# An antibody Fv at the helical face of a Mesorhizobium DUF982 protein

The starting design is an antibody Fv set against a largely helical, arginine-rich surface of a DUF982 domain-containing protein from an unclassified Mesorhizobium.

Target: MDHAHAISLVTMARHAWLNGFPITADVYMRQALRCANRLRDGRYKRQIFVIRNKMRPRVAAALSPSPVGV

Starting design: VH: QVQLQQWGAGLLKPSETLSLTCGVYGESISDYFWSWVRQPPGKRLEWIGEILNGGPGEYHPSLKSRVTISLDMSKNQFSLNLTSVTAADTAVYFCARLIDDGTPSFDPWGQGTLVTVSS VL: DIQMTQSPSFVSASVGDRVTITCRASQGIGKFLAWYQQKPGKAPKLVIYAASNLQSGVPSRFSGSGSGTEFTLTISSLQPEDFATYYCQHVAYGPSFGQGTKLEIK

The predicted pose of the binder on its target:
Amino acid sequence: MDHAHAISLVTMARHAWLNGFPITADVYMRQALRCANRLRDGRYKRQIFVIRNKMRPRVAAALSPSPVGV
Amino acid sequence: QVQLQQWGAGLLKPSETLSLTCGVYGESISDYFWSWVRQPPGKRLEWIGEILNGGPGEYHPSLKSRVTISLDMSKNQFSLNLTSVTAADTAVYFCARLIDDGTPSFDPWGQGTLVTVSS
Amino acid sequence: DIQMTQSPSFVSASVGDRVTITCRASQGIGKFLAWYQQKPGKAPKLVIYAASNLQSGVPSRFSGSGSGTEFTLTISSLQPEDFATYYCQHVAYGPSFGQGTKLEIK
């Protein structure tokens, strides 16, 4: 439960994101947010929120139902 | 051991605002995501949203225009506000802690509050 | 949304029976799946997390398996206290629950 652990979680999230696993990436980002919160590092927590928000459009698309066929 | 206890008004008229509070006992509210889930009569559980201290709430897209989840560190409580209720919002409402020291899951849950929106 | 579909919707079984409940996700969710038990008038209780890990205090007759899109919950020897509704849930962004499987005494 230190900054190295939070950085590792963000790194794993970026790796999952780049490899086309946006759901896995978001799970790691949630864990990173909790870690930053326990460390009382508000600046790092805000940085993690920014990164996660940039991921959200692709996460939302992955959660959307398939387009309606015609 | 962590326990969640919830309270708030259970009978509403259409257009009113649903307001529920969940008290957290045995642990600080600051270090977990906290969630609201509802269950309409005879139907499946529906996730409403979540909050982590210091962040914005995140909400199910179908509800996010009407829902706010808030966290009060001084009282170790979090709350649900759902505006402009209709009969479709009649459900048992639960608060729950998201544990995610691995794969996320909800444990524990509050006792539930039946909210009825009359016609 | 990732749709979670359970089958069967109902199981009628006797004490001592082996029961298997299936959950299917509309797209791959890895092992990000939990199983809950809910009795009437009560809050859900966590049974299985991470698809296959038994929650503390849950009897060993419960087991979970699967990954990706197909998951199962198995009760190896049904006990009277196991009659309940069972829900699967994915826990990624925008979590959703299956429609439930009601397990009734025969």

The heavy chain faces target R30, R34, R52 and R56 with acidic side chains, while the light chain covers target I23, V27 and V59. Numbering is sequential along each chain. All structures and changes in binding are computational predictions, not laboratory measurements.

## Heavy-chain loops and neighboring light-chain contacts

The first variant combines heavy-chain G to W at position 54 and E to Y at position 58 with light-chain G to E at position 94. G54 grazes target K45, E58 forms salt bridges with target R52 and R56, and G94 has no stable contact. The predicted effect is negative. The complex cannot be placed reliably, but losing the charge pairs is a plausible cause.

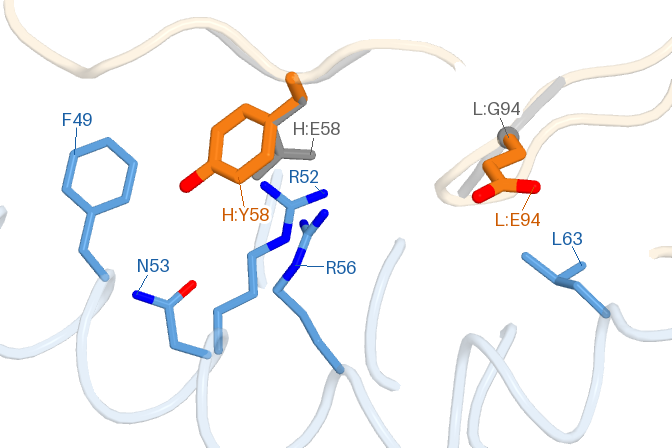
Heavy-chain E58Y and light-chain G94E overlaid on the reference pose near target R52, R56 and L63, with old side chains gray, new ones orange and target residues blue. In every panel, a dashed line is a polar contact in that particular model; only those that persist from model to model count as bonds in the text.

The next variant changes heavy-chain Y to W at position 32 and D to E at position 100, plus light-chain A to G at position 92. Y32 rests on target R34, D100 pairs with that arginine and hydrogen-bonds to target Q31, and A92 touches target I23. The calculation disfavors the set. Its pose is uncertain, leaving the cause unresolved.

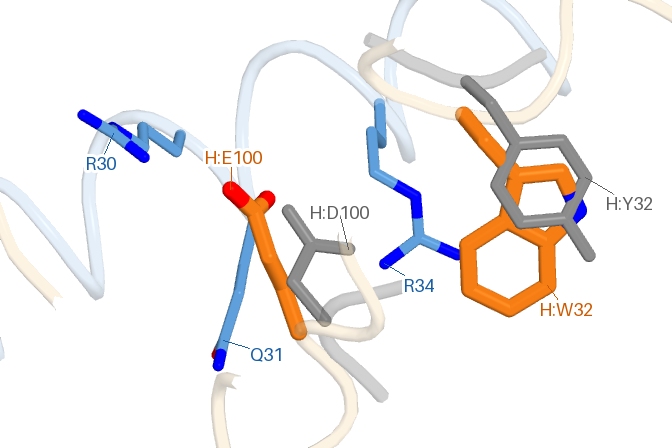
Heavy-chain D100E and Y32W with target R30, Q31 and R34.

Three heavy-chain mutations follow: S to Y at position 30, Y to I at position 32 and N to P at position 53. The S30 and N53 backbones hydrogen-bond to target N37 and K45, respectively, and Y32 lies against target R34. This variant is favored and becomes the reference.

Y30 keeps its backbone bond and lays its ring against target N37 and R40, while the P53 backbone reaches both N37 and K45. I32 only brushes R34. Heavy-chain D31 gains a salt bridge to target R38 as heavy-chain D101 loses its bridge to R34. Added packing and a stiffer loop may help, though their contributions cannot be separated.

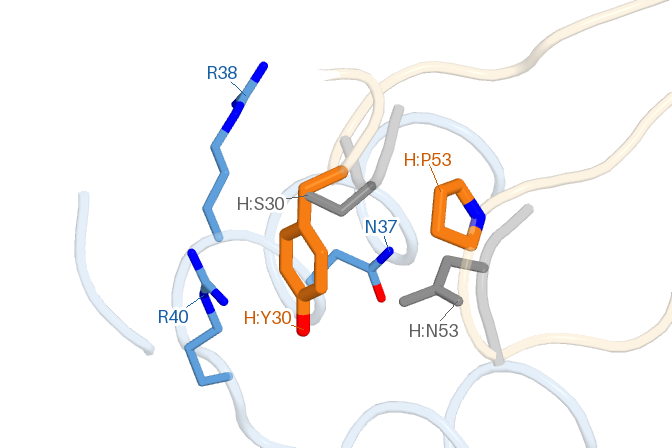
Heavy-chain S30Y and N53P with target N37, R38 and R40.

On this reference, heavy-chain D to E at position 100 accompanies light-chain F to I at position 32 and A to L at position 92. D100 pairs with target R34, F32 covers target I23, T24 and V27, and A92 meets I23. The predicted effect is strongly negative. No dependable pose emerges; the aliphatic replacements may fit this patch poorly.

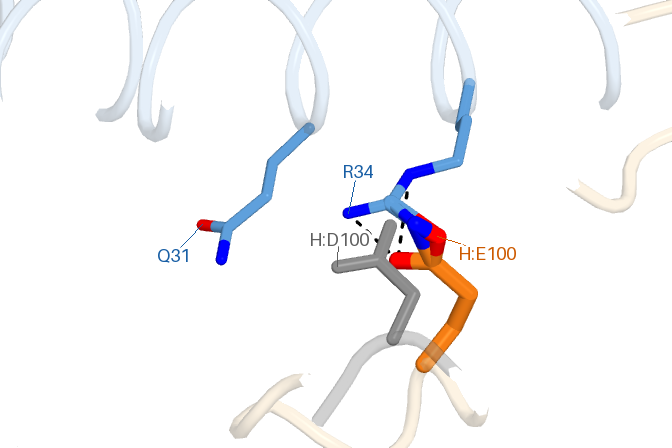
Heavy-chain D100E with target Q31 and R34.

Another variant makes heavy-chain mutations Y to F at position 30, D to I at position 31 and G to Q at position 55. Y30 contacts target N37 and R40, D31 engages target R34 and R38, and G55 skims target K45. It is strongly disfavored. The geometry is unresolved, although removing the D31 charge could contribute.

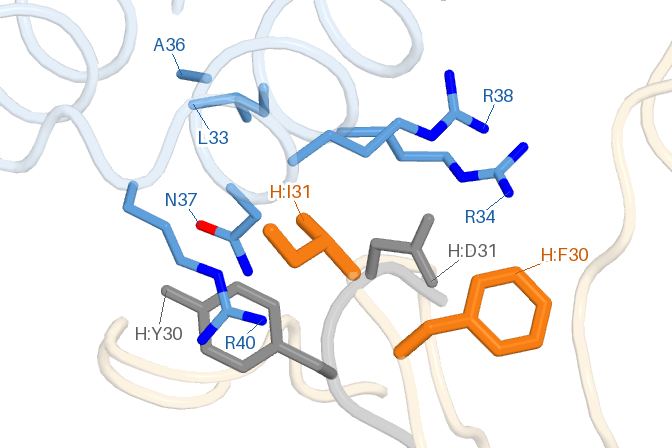
Heavy-chain D31I and Y30F overlaid on the reference pose near target R34, N37, R38 and R40.

The heavy chain next receives D to N at position 31, I to V at position 32 and P to A at position 56. These residues respectively pair with target R38, graze target R34 and rest against target F49. The calculation strongly disfavors the combination. Without a reliable pose, lost charge and reduced nonpolar contact remain only possible explanations.

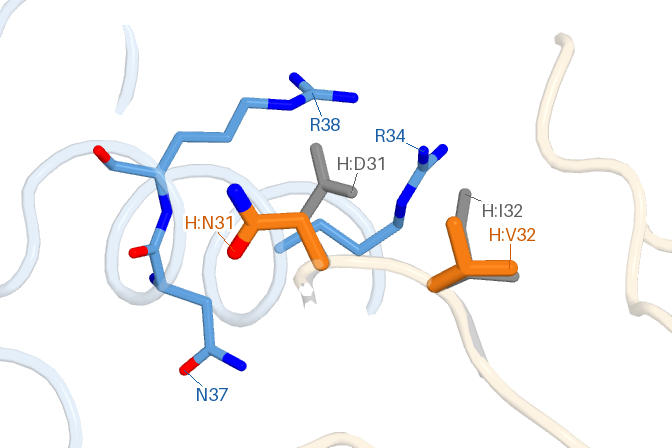
Heavy-chain D31N and I32V overlaid on the reference pose near target R34, N37 and R38.

Heavy-chain D to W at position 31 alone replaces the acid paired with target R38. The predicted effect is large and negative. Placement is uncertain, but a bulky neutral ring appears to be a poor substitute for a carboxylate among arginines.

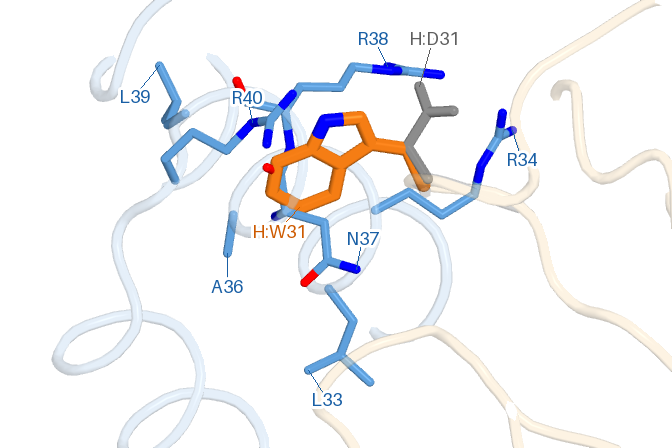
Heavy-chain D31W overlaid on the reference pose near target R34, N37, R38 and R40.

## Around target R56 and R30

Heavy-chain E to A at position 58 is combined with light-chain G to S at position 28 and Y to D at position 93. E58 bridges target R52 and R56, G28 lightly touches target I23, and Y93 contacts target D26 and R56. The variant is strongly disfavored. Its contacts cannot be assigned, but replacing two partners of R56 at once may be costly.

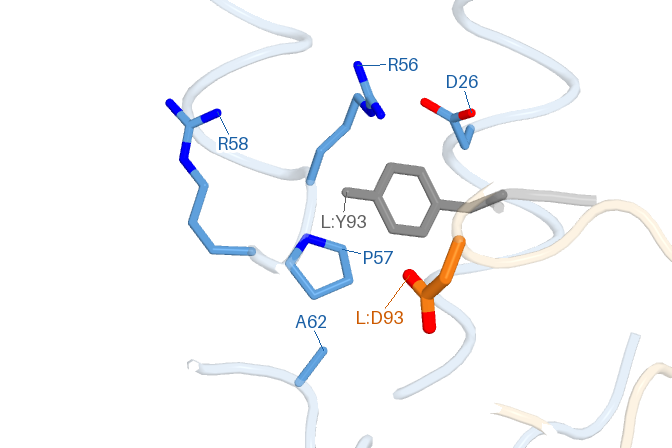
Light-chain Y93D overlaid on the reference pose near target D26 and R56.

Heavy-chain L to E at position 98 changes a leucine in marginal contact with target R30. The calculation strongly favors it, and it joins the reference. E98 forms a salt bridge with R30, so supplying a countercharge probably explains the gain. The surrounding heavy-chain loop also adjusts: the D101 and G102 backbones bond to target Q31 and R30, respectively, and T103 replaces P104 against target V27.

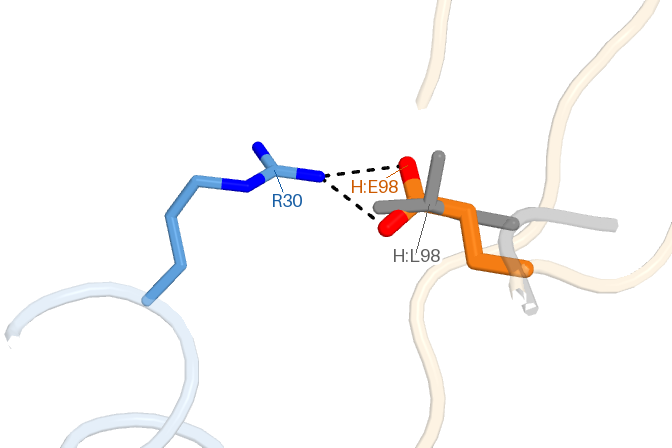
Heavy-chain L98E with target R30.

## Around target R34 and the light-chain loops

The next variant carries heavy-chain F to Y at position 33 and I to T at position 99, with light-chain G to N at position 30. F33 lies against target R30 and R34, I99 grazes R34, and G30 lacks a consistent partner. The predicted effect is strongly negative. Y33 adds a hydrogen bond to the R30 backbone, but the pose shifts and heavy-chain D31 loses its bonds to target R34 and R38. Those losses may outweigh the new contacts.

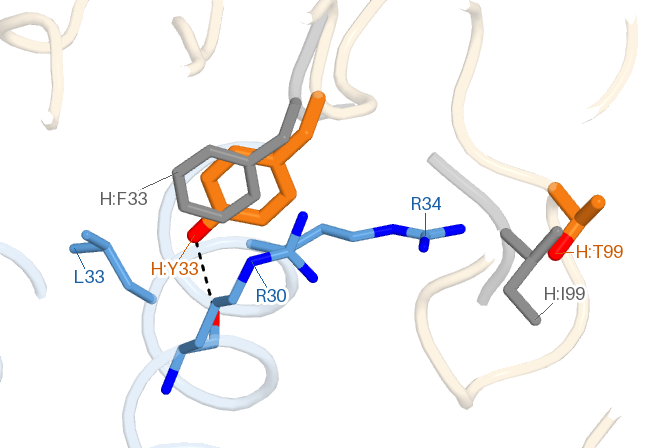
Heavy-chain F33Y and I99T with target R30, L33 and R34.

Light-chain P to F at position 95 alters a residue with no persistent target contact. It is strongly disfavored and yields no trustworthy pose. Contacts do not explain this; the proline may maintain the shape of its loop.

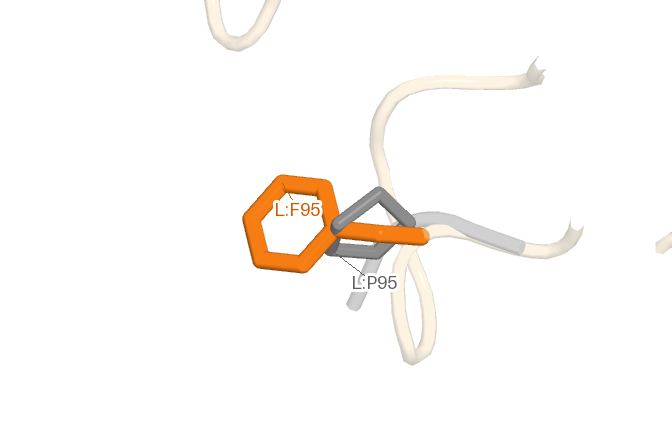
Light-chain P95F overlaid on the reference pose, with no target residue close enough to show.

Heavy-chain D to G at position 31 removes the side chain paired with target R38. The predicted effect is strongly negative. The glycine backbone bonds to R38, but the pose moves, and heavy-chain Y30 and P53 lose their hydrogen bonds to target N37. Together with the tryptophan result, this suggests that aspartate helps position the loop.

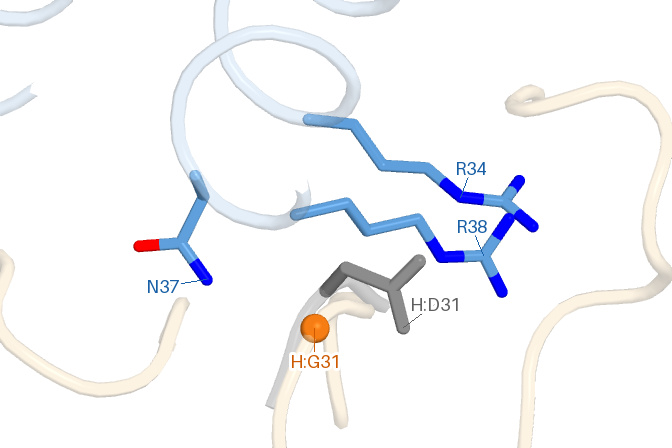
Heavy-chain D31G with target R34, N37 and R38.

Heavy-chain Y to E at position 30 and I to Y at position 32 come with light-chain Q to D at position 27. Y30 contacts target N37 and R40, I32 brushes target R34, and Q27 bonds to the backbone of target S64. The calculation strongly disfavors this set. E30 pairs with R40 and Y32 settles against R34, but D27 has no stable contact and heavy-chain D31 loses its bridge to target R38. The new charge pair may come at the expense of existing interactions.

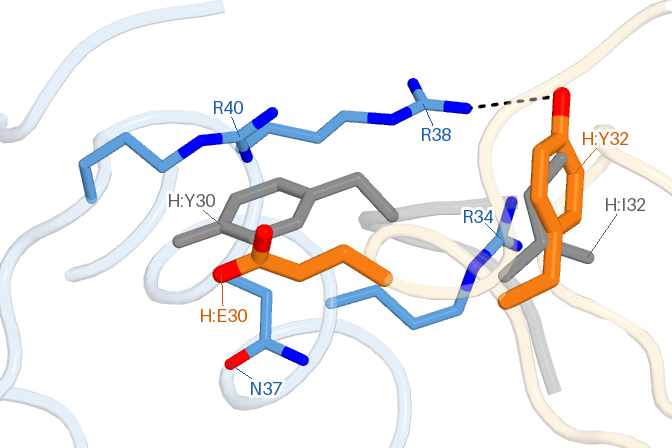
Heavy-chain Y30E and I32Y with target R34, N37, R38 and R40.

## Target V27, R56 and the adjoining loop

Heavy-chain G to N at position 102 and T to D at position 103 accompany light-chain F to M at position 32. The G102 backbone bonds to target R30, T103 touches target V27, and F32 spans target I23, T24 and V27. The predicted effect is large and negative. The arrangement is uncertain, but an added charge and a lost ring may suit this mostly nonpolar patch poorly.

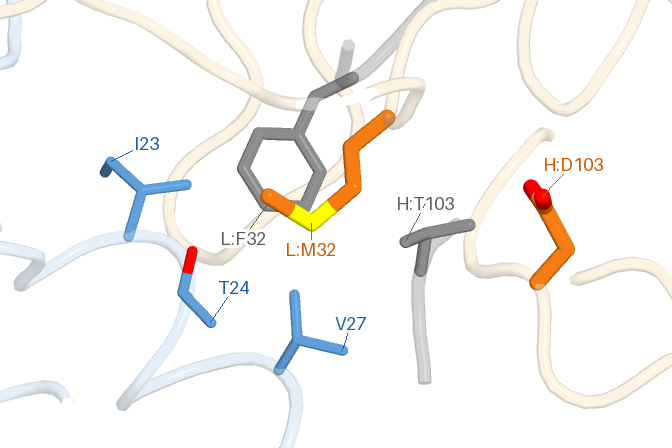
Light-chain F32M and heavy-chain T103D with target I23, T24 and V27.

A heavy-chain variant combines I to Y at position 32, E to D at position 58 and P to T at position 104. I32 and P104 only graze target R34 and R30, respectively, while E58 pairs with target R56. It is favored, and all three mutations enter the reference. Y32 restores packing against R34, the shorter D58 keeps its salt bridge, and T104 remains marginal. Heavy-chain D31 gains a bridge to target R40, while heavy-chain D100 loses one to R34. No single mutation can be credited, and the same return to Y32 also occurs in a disfavored variant.

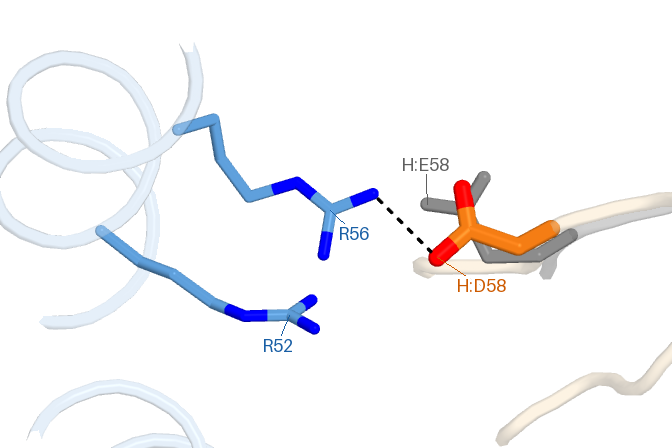
Heavy-chain E58D with target R52 and R56.

Light-chain Q to I at position 27 replaces a glutamine now bonded to the backbone of target A62. The predicted effect is about neutral, and the reference stands. I27 rests against target L63, apparently an even exchange of a hydrogen bond for nonpolar contact.

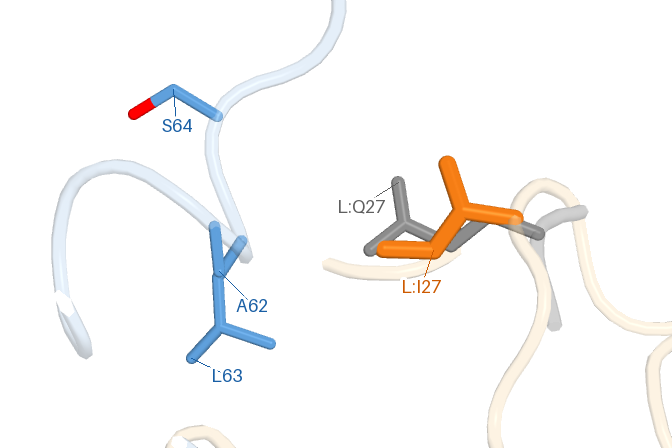
Light-chain Q27I with target A62, L63 and S64.

## The whole interface

The best design carries heavy-chain Y30, P53, D58, E98 and T104, with heavy-chain position 32 back at tyrosine and the light chain unchanged. It is strongly favored over the start, and its interface is predicted with confidence.

Final design: VH: QVQLQQWGAGLLKPSETLSLTCGVYGESIYDYFWSWVRQPPGKRLEWIGEILPGGPGDYHPSLKSRVTISLDMSKNQFSLNLTSVTAADTAVYFCAREIDDGTTSFDPWGQGTLVTVSS VL: DIQMTQSPSFVSASVGDRVTITCRASQGIGKFLAWYQQKPGKAPKLVIYAASNLQSGVPSRFSGSGSGTEFTLTISSLQPEDFATYYCQHVAYGPSFGQGTKLEIK

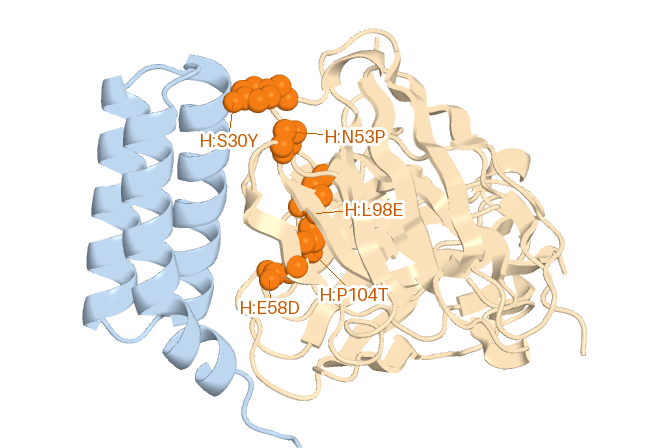
The final complex, with the target pale blue, the binder pale orange and side chains that differ from the start shown as orange spheres.

The predictions favor well-placed acids opposite this target's arginines. The clearest cases are heavy-chain E98, which joins heavy-chain E50 at target R30, and heavy-chain D31 near target R38 and R40. Heavy-chain position 58 reaches target R56 with either acid.

Aromatic side chains supply much of the packing, although the evidence comes from combined mutations. Heavy-chain Y30 covers target N37 and R40, and heavy-chain F33 lies against target R30 and R34. Light-chain F32 covers target I23, T24 and V27, while light-chain Y93 sits against target R56 and V59.

The calculations argue against replacing heavy-chain D31 with a neutral residue or light-chain P95 with phenylalanine. More tentatively, they discourage removing the acid at heavy-chain position 58, stripping the light-chain contact rings, or adding polar contacts that displace existing ones.